# Mutating a helical minibinder against an Eimeriidae FAS1 domain protein

The starting design was a 65-residue helical minibinder aimed at a FAS1 domain-containing protein from Eimeriidae.

Target sequence: MRPFGALTAAVATLVPVACNAKTIMDYLRTDDRLYEARSIAEEAGILDDIDPSRFGTQLTLMLPSNEAFDQLHADHPKWRRALINNKQNVETLILFAASDMVVTPSSIRSGKWEAEGSIVSLLSETASIAPDGYVCVSDYTRTAACDDPDSLPCCGMVDLDNVIQAEDGYIYLVDTVMMPQEIVDKLP

Starting binder sequence: MTLEEYYDELKEENKEAFEELIEKLPEGMSDFHIRLFLYQLNRGKIKSPEEYIEQYKERQKRNEE

A model of the two together, with the target as the first chain:
Amino acid sequence: MRPFGALTAAVATLVPVACNAKTIMDYLRTDDRLYEARSIAEEAGILDDIDPSRFGTQLTLMLPSNEAFDQLHADHPKWRRALINNKQNVETLILFAASDMVVTPSSIRSGKWEAEGSIVSLLSETASIAPDGYVCVSDYTRTAACDDPDSLPCCGMVDLDNVIQAEDGYIYLVDTVMMPQEIVDKLP
Amino acid sequence: MTLEEYYDELKEENKEAFEELIEKLPEGMSDFHIRLFLYQLNRGKIKSPEEYIEQYKERQKRNEE
């Protein structure tokens, strides 16, 4: 006779695995790779305003790495003071870095987002990303302003080996701080 | 920033467009979309509620591809 009851009871008494996938907000609040981006959003008082649950779809965030912010500080030592005195600047930067288009690692590798303008941010600015992670923003063009050595780069490299997959989207780390021109114009 | 604070900071030319959006807002559209519309309108990225909705639908269409 089969002892199904004993085997079934043993399996049923195993503690359910608490596989709580972290949300984008969970990562923003806790992940050390995001500490500078989090610090800026907290200082501006808008961290809780970036709640992806309001969208009804997944989000994609293209956030600068902590090292990218270190480079920005080296090149523009007063950048935080220049920008954080107006909370709209930080909100603009976050909306520039975010999209409600679902940009997955496999879709990047397939070339879905390589064409100029194929990604549209929540700020209605465009971007593209090549299969190797080369990302460019199309703030009106990749033209002379993007090549100006006194300005910020228009392109950077996504670390495709260090993607944060959240329950409600993806966070990519970019090695460069990119900004829409209206914010670049405010840098000292 | 709250929605009321955003509304108070709008340029006068943009307040009419905001009120048109509120009247046409689809039931269930989240507060975030209202705030996003206000951001885009105030920065001259869009001109009307219809344009915002059209662009949103286009982005969602790309997601389904």

All structures and binding effects here were computed rather than measured, and they could be mistaken.

The binder sat on the target mainly through helices 3 and 4. On helix 3, Phe32, Leu36 and Tyr39 covered a nonpolar patch formed by target Phe55, Leu95 and Leu122. Around it, binder Asp31, Arg35 and Arg43 made salt bridges with target Arg54, Asp49 and Glu182, respectively. On helix 4, Arg59, Gln60 and Asn63 gathered around target Asp100, Met101 and Val102.

Each variant was built on the best design so far, called the reference, and compared with it. Mutations always refer to the binder.

## The faces of helices 3 and 4

Grafting R35Y+Q60K onto the starting design left its predicted grip on the target about the same. Binder Arg35 had paired with target Asp49 while lying close to the like charge of target Arg54; tyrosine had neither interaction and only grazed target Glu91. On helix 4, Lys60 lost the glutamine's hydrogen bond to target Asp100. Relief of repulsion may have offset these losses. The reference was unchanged.

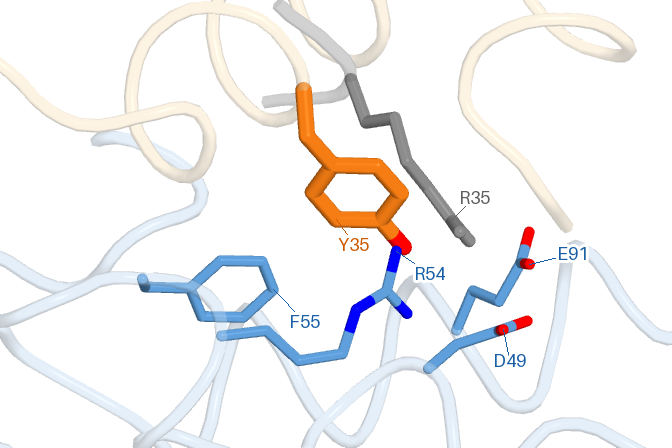
R35Y near target Asp49, Arg54, Phe55 and Glu91, with the old side chain gray, the new one orange and target residues blue. These views use one predicted model apiece and draw its polar contacts as dashes; the text counts only contacts that most of the models share.

With K15P+F32Q, the modelled association seemed to improve, and this variant became the reference. Position 15, in helix 2, had no lasting target contact before or after. On helix 3, Phe32 had rested on target Phe55 and Leu122, whereas Gln32 lay against Arg54 and Phe55. The binder's first three residues also settled against target Lys87, Gln88 and Glu91. A neutral polar group plausibly suited this border between charged and nonpolar surface, though the proline may have contributed too.

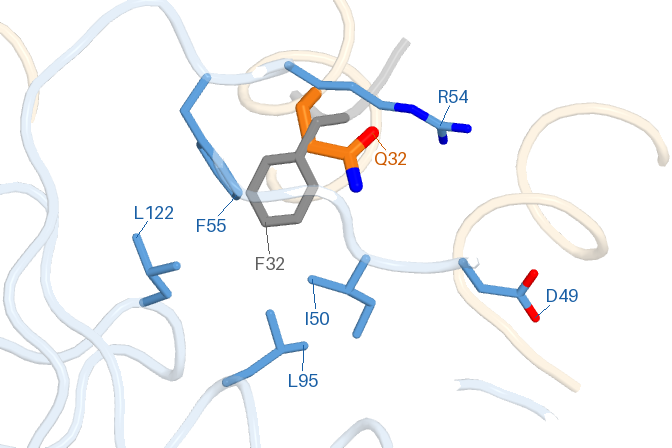
F32Q among target Asp49, Arg54, Phe55 and Leu122.

Benchmarked against the new reference, R62K+N63H ranked lower for predicted binding and was dropped. Near the end of helix 4, Lys62 traded the arginine's packing on target Trp113 for contacts with Met101 and the Gly117 backbone. Binder Asn63 had hydrogen-bonded to the backbone of both target Asp100 and Val102, but histidine kept only Val102. The compact amide may have fitted this loop better, although the two mutations were not separated.

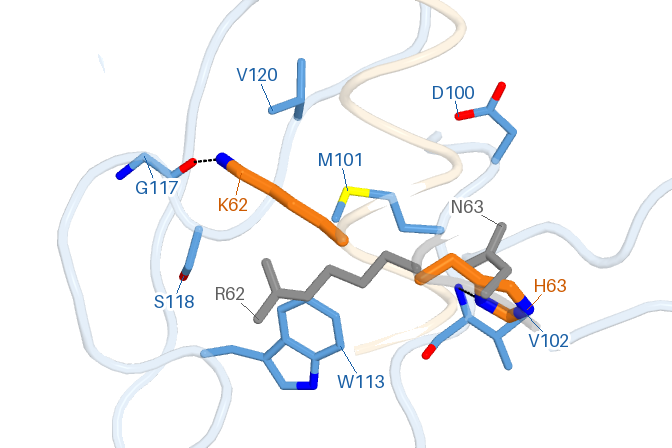
R62K+N63H beside target Asp100, Met101, Val102, Trp113 and Gly117.

The Y6Q+L36I variant's engagement with the target intensified in the prediction, so both mutations were carried forward. Position 6, in helix 1, had no persistent contact as either residue. In the middle of helix 3, Ile36 kept the leucine's packing on target Leu95 and Leu122 and also reached Phe55. Its different branching may have filled the patch more fully, but Y6Q could share the credit.

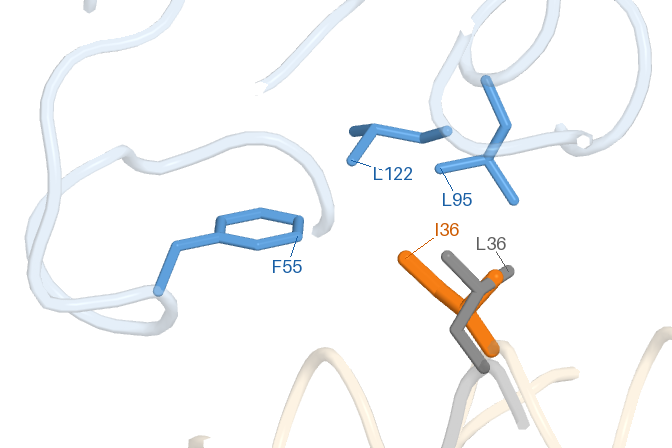
L36I against target Phe55, Leu95 and Leu122.

## Around target Phe55 and Leu123

H33L was predicted to disfavor complex formation and was not kept. Binder His33, on helix 3, had both packed on target Phe55 and hydrogen-bonded to target Asp100. Leucine preserved only the packing. This suggested that a ring able to hydrogen-bond suited the spot better than a plain hydrocarbon beside an acid.

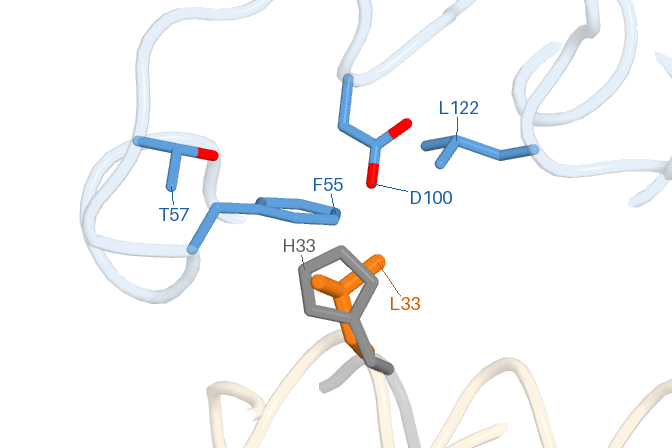
H33L near target Phe55, Thr57, Asp100 and Leu122.

Grafting Q32K onto the reference greatly loosened its computed grip, and Gln32 stayed. In the reference, the glutamine hydrogen-bonded to target Arg54 and the Asp49 backbone. Lysine still packed on Arg54 and Phe55, but lost those bonds and put a positive charge beside the arginine. Repulsion was a likely cause, perhaps compounded by neighboring binder His33 losing its hold on target Phe55 and Asp100.

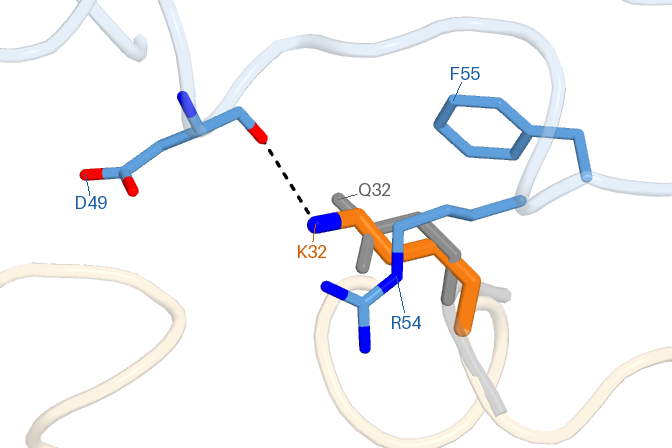
Q32K beside target Asp49, Arg54 and Phe55.

With S30Q+R35K, the predicted association seemed to deteriorate, so the pair was set aside. Binder Ser30, in the loop before helix 3, had packed on target Phe55 and hydrogen-bonded to its backbone; the longer glutamine found no stable partner. Lys35 gained a bond to the target Asp49 backbone, while binder Leu3 came away from target Glu91. Losing the serine's close fit was a plausible cost, though it was not tested alone.

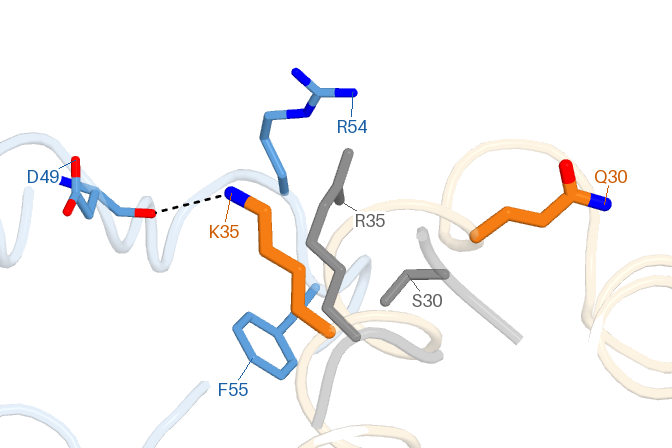
S30Q+R35K near target Asp49, Arg54 and Phe55.

Measured against the reference by prediction alone, Q40F ranked lower for binding and was discarded. Binder Gln40, on helix 3, had packed on target Leu123 and hydrogen-bonded to its backbone. Phenylalanine packed on Leu123 and Leu95 but could not make that bond, and binder Thr2 and Leu3 lost contacts with target Lys87 and Glu91. The added nonpolar bulk apparently did not repay these losses.

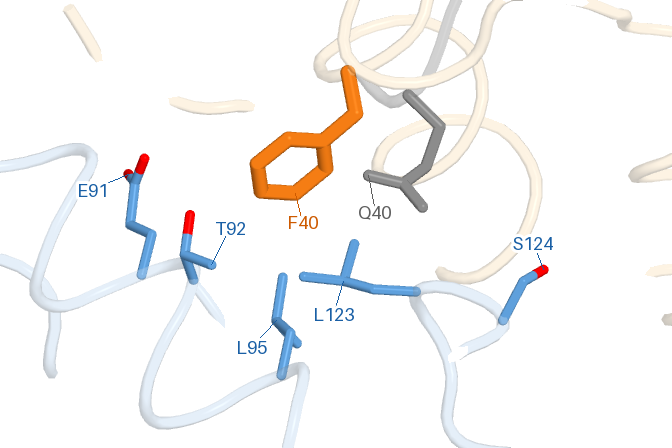
Q40F among target Glu91, Thr92, Leu95, Leu123 and Ser124.

## The polar rim

The R43K variant's modelled engagement likely remained steady, and the reference kept its arginine. At the far end of helix 3, lysine preserved the salt bridge to target Glu182 and also packed against that residue. Either positive side chain seemed able to serve here.

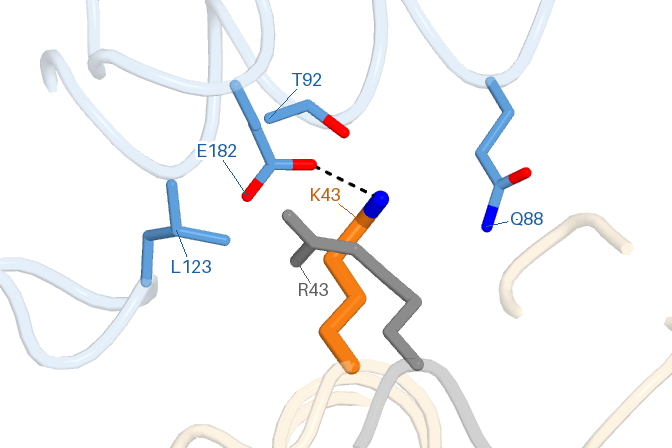
R43K near target Gln88, Thr92, Leu123 and Glu182.

Q32L likely disfavored complex formation in the model and was not adopted. Leucine retained packing on target Phe55 but gave up the glutamine's contacts with target Arg54 and the Asp49 backbone. Taken with phenylalanine and lysine at this position, the result pointed to a preference for a polar but uncharged side chain.

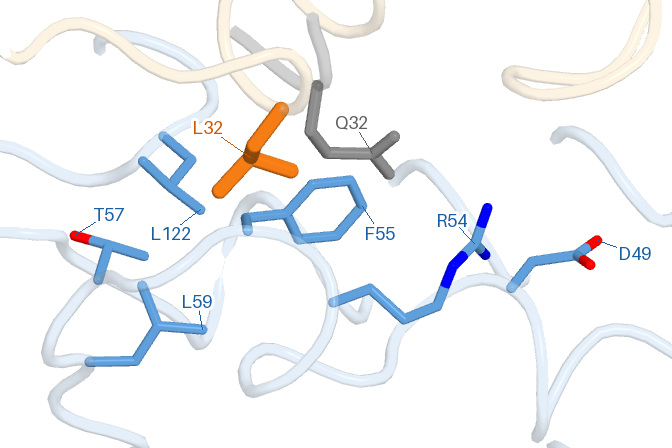
Q32L beside target Asp49, Arg54, Phe55 and Leu122.

Grafting R43K+E65W onto the reference loosened its predicted grip, and neither mutation was retained. Lys43 again paired with target Glu182. At the binder's C-terminus, Glu65 had only brushed target Lys112, while Trp65 hydrogen-bonded to it through its own backbone, with no packing for the ring. Since R43K alone had been neutral, suspicion fell on E65W or the combination. Removing an acid near a target lysine may have been unhelpful.

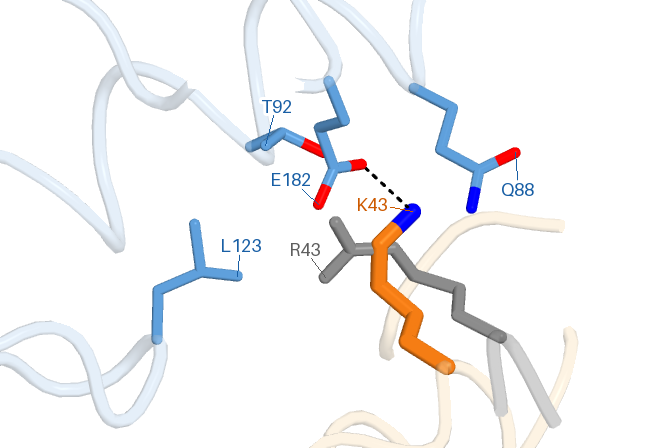
R43K, from the R43K+E65W variant, near target Gln88, Thr92, Leu123 and Glu182.

With E4D+R59K, the computed association seemed to hold, leaving the reference in place. On helix 1, the shorter Asp4 lost the glutamate's salt bridge to target Arg54 and lay near the like charge of target Asp49, with no evident net penalty. On helix 4, Lys59 reproduced the arginine's salt bridge to target Asp100 and its packing on Met101 and Val120. A long aliphatic stem with a positive tip appeared sufficient there.

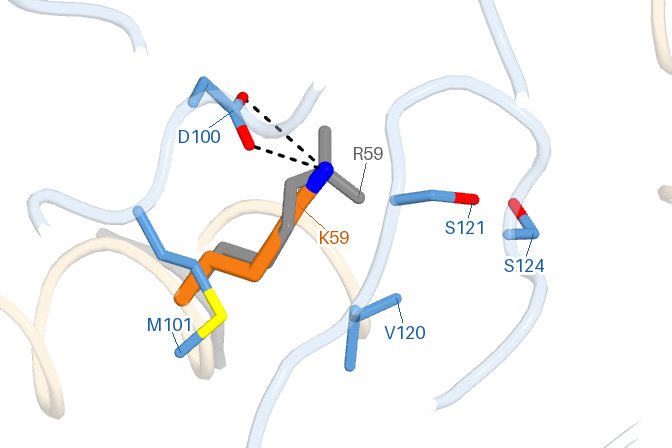
R59K among target Asp100, Met101, Val120 and Ser124.

## Helix 3 and the surrounding scaffold

Benchmarked against the reference, Y39F ranked far higher for predicted binding and replaced it. Binder Tyr39, on helix 3, had hydrogen-bonded to target Thr92 and the Gln88 backbone while packing on Gln88, Leu95 and Leu123. Without the hydroxyl, the ring lay along the target helix on Gln88, Glu91, Thr92 and Leu95. The hydroxyl may have cost more to bury than its bonds returned, or held the ring out of a better seat. The gain came even though binder Gln32 and His33 lost hydrogen bonds to target Asp49 and Asp100, so those bonds were apparently dispensable.

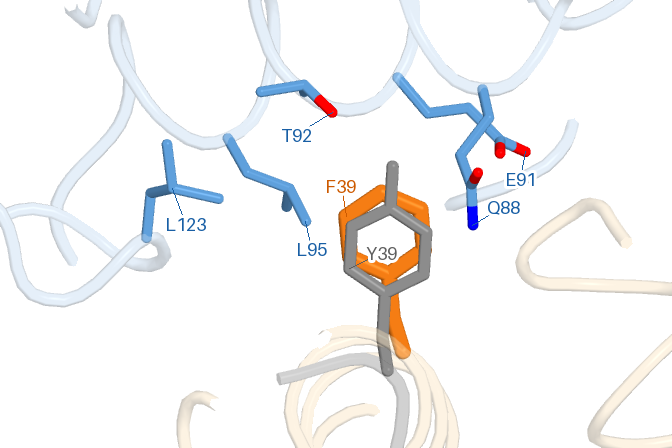
Y39F against target Gln88, Glu91, Thr92, Leu95 and Leu123.

The D31E variant's predicted engagement faded sharply, and it was not carried forward. Binder Asp31, at the start of helix 3, had made only marginal contact with target Arg54, and glutamate made no consistent contact. Binder Gln40 also lost its bond to the target Leu123 backbone. These small changes did not explain so large a drop. Aspartate often stabilizes the first turn of a helix, so an effect on the binder's own shape was possible.

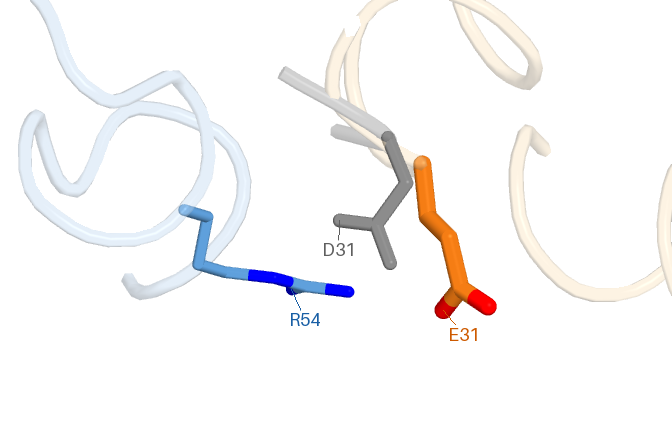
D31E near target Arg54.

R35F+Y56F was predicted to strongly disfavor complex formation and was rejected. Binder Arg35 had just skimmed target Asp49, and phenylalanine found no lasting partner. Position 56, on helix 4, stayed at the fringe of target Asp100. Meanwhile, binder Met1 and Thr2 lost contacts with target Lys87, Gln88 and Glu91. Tyrosine at 35 had been tolerated in an earlier pairing, so an aromatic ring there was not an adequate explanation, and the cause remained unresolved.

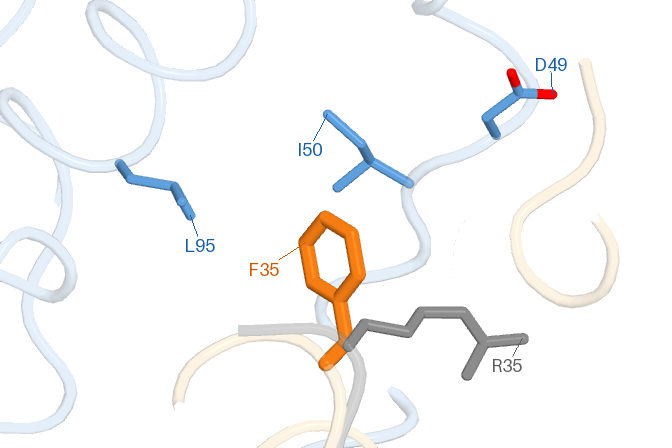
R35F near target Asp49, Ile50 and Leu95.

Grafting I36Q+R43E onto the reference severely loosened its predicted grip, and the variant was abandoned. No reliable bound arrangement emerged, so new contacts could not be read. Binder Ile36 had sat among target Ile50, Phe55, Leu95 and Leu122, an unwelcoming place for an amide. Binder Arg43 had paired with target Glu182, which a glutamate would be expected to repel. Either mutation could have been responsible.

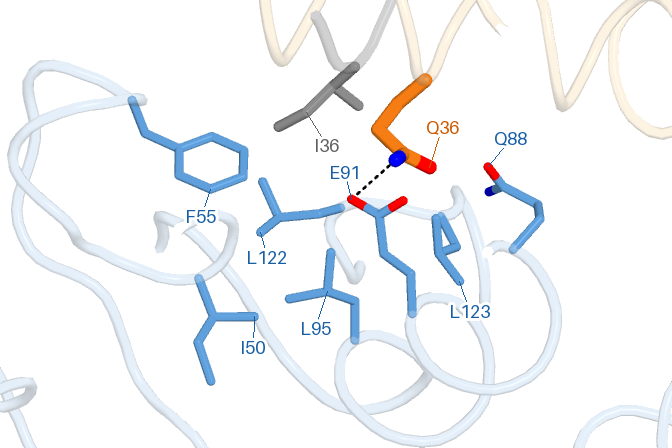
I36Q with target Ile50, Phe55, Leu95 and Leu122.

With N14Y+E23K, the modelled association seemed to deteriorate greatly, and the reference stood. Neither position, one in a loop and one in helix 2, held a target contact before or after. The binder's N-terminus rearranged, however: Met1 and Thr2 left target Lys87, Gln88 and Glu91, and Leu3 gained contacts with target Ile46 and Asp49. Any effect was presumably indirect, since local contacts could not account for it.

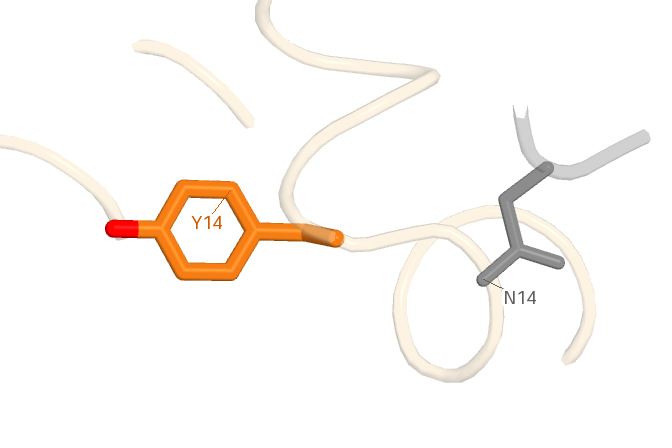
N14Y, with the earlier binder overlaid on the new pose and no target residue near enough to draw.

## The resulting design and the target's preferences

The best design carried Y6Q+K15P+F32Q+L36I+Y39F. It ranked far above the start for predicted binding, and its interface was modelled with confidence.

Final binder sequence: MTLEEQYDELKEENPEAFEELIEKLPEGMSDQHIRIFLFQLNRGKIKSPEEYIEQYKERQKRNEE

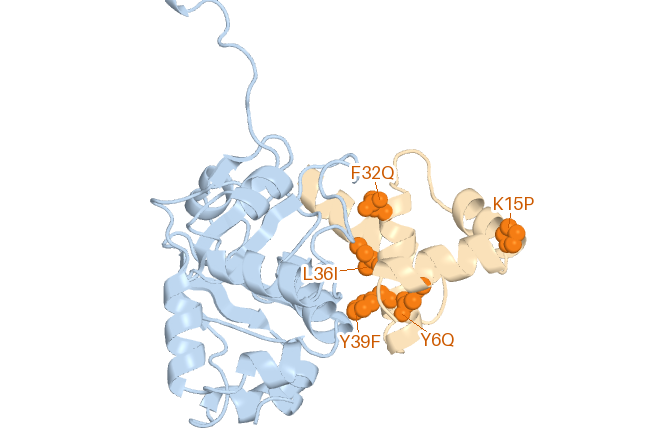
The whole final complex, with the target pale blue, the binder pale orange and side chains that differ from the start as orange spheres.

The predictions favored a nonpolar center on helix 3. Binder Ile36 covered target Ile50, Phe55, Leu95 and Leu122, while Phe39 lay along the target helix from Gln88 to Leu95. Phenylalanine over tyrosine at 39 was the clearest gain from a single mutation. The binder's first three residues extended this surface, and several lower-ranked variants disturbed them.

Around that center, the predictions favored polar side chains: glutamine at binder position 32 beside target Arg54, histidine at 33 on target Phe55, and glutamine at 40 against the target Leu123 backbone. Arginine or lysine appeared to serve at 43, facing target Glu182, and at 59, facing target Asp100. Binder Asp31 was best left alone, as were Ser30 and Asn63 on the weaker evidence of paired mutations.

The predictions argued against a positive charge at 32, hydrophobic replacements at 32, 33 or 40, and a polar residue at 36 combined with an acid at 43. They also cautioned against treating positions with little or no target contact as free to change.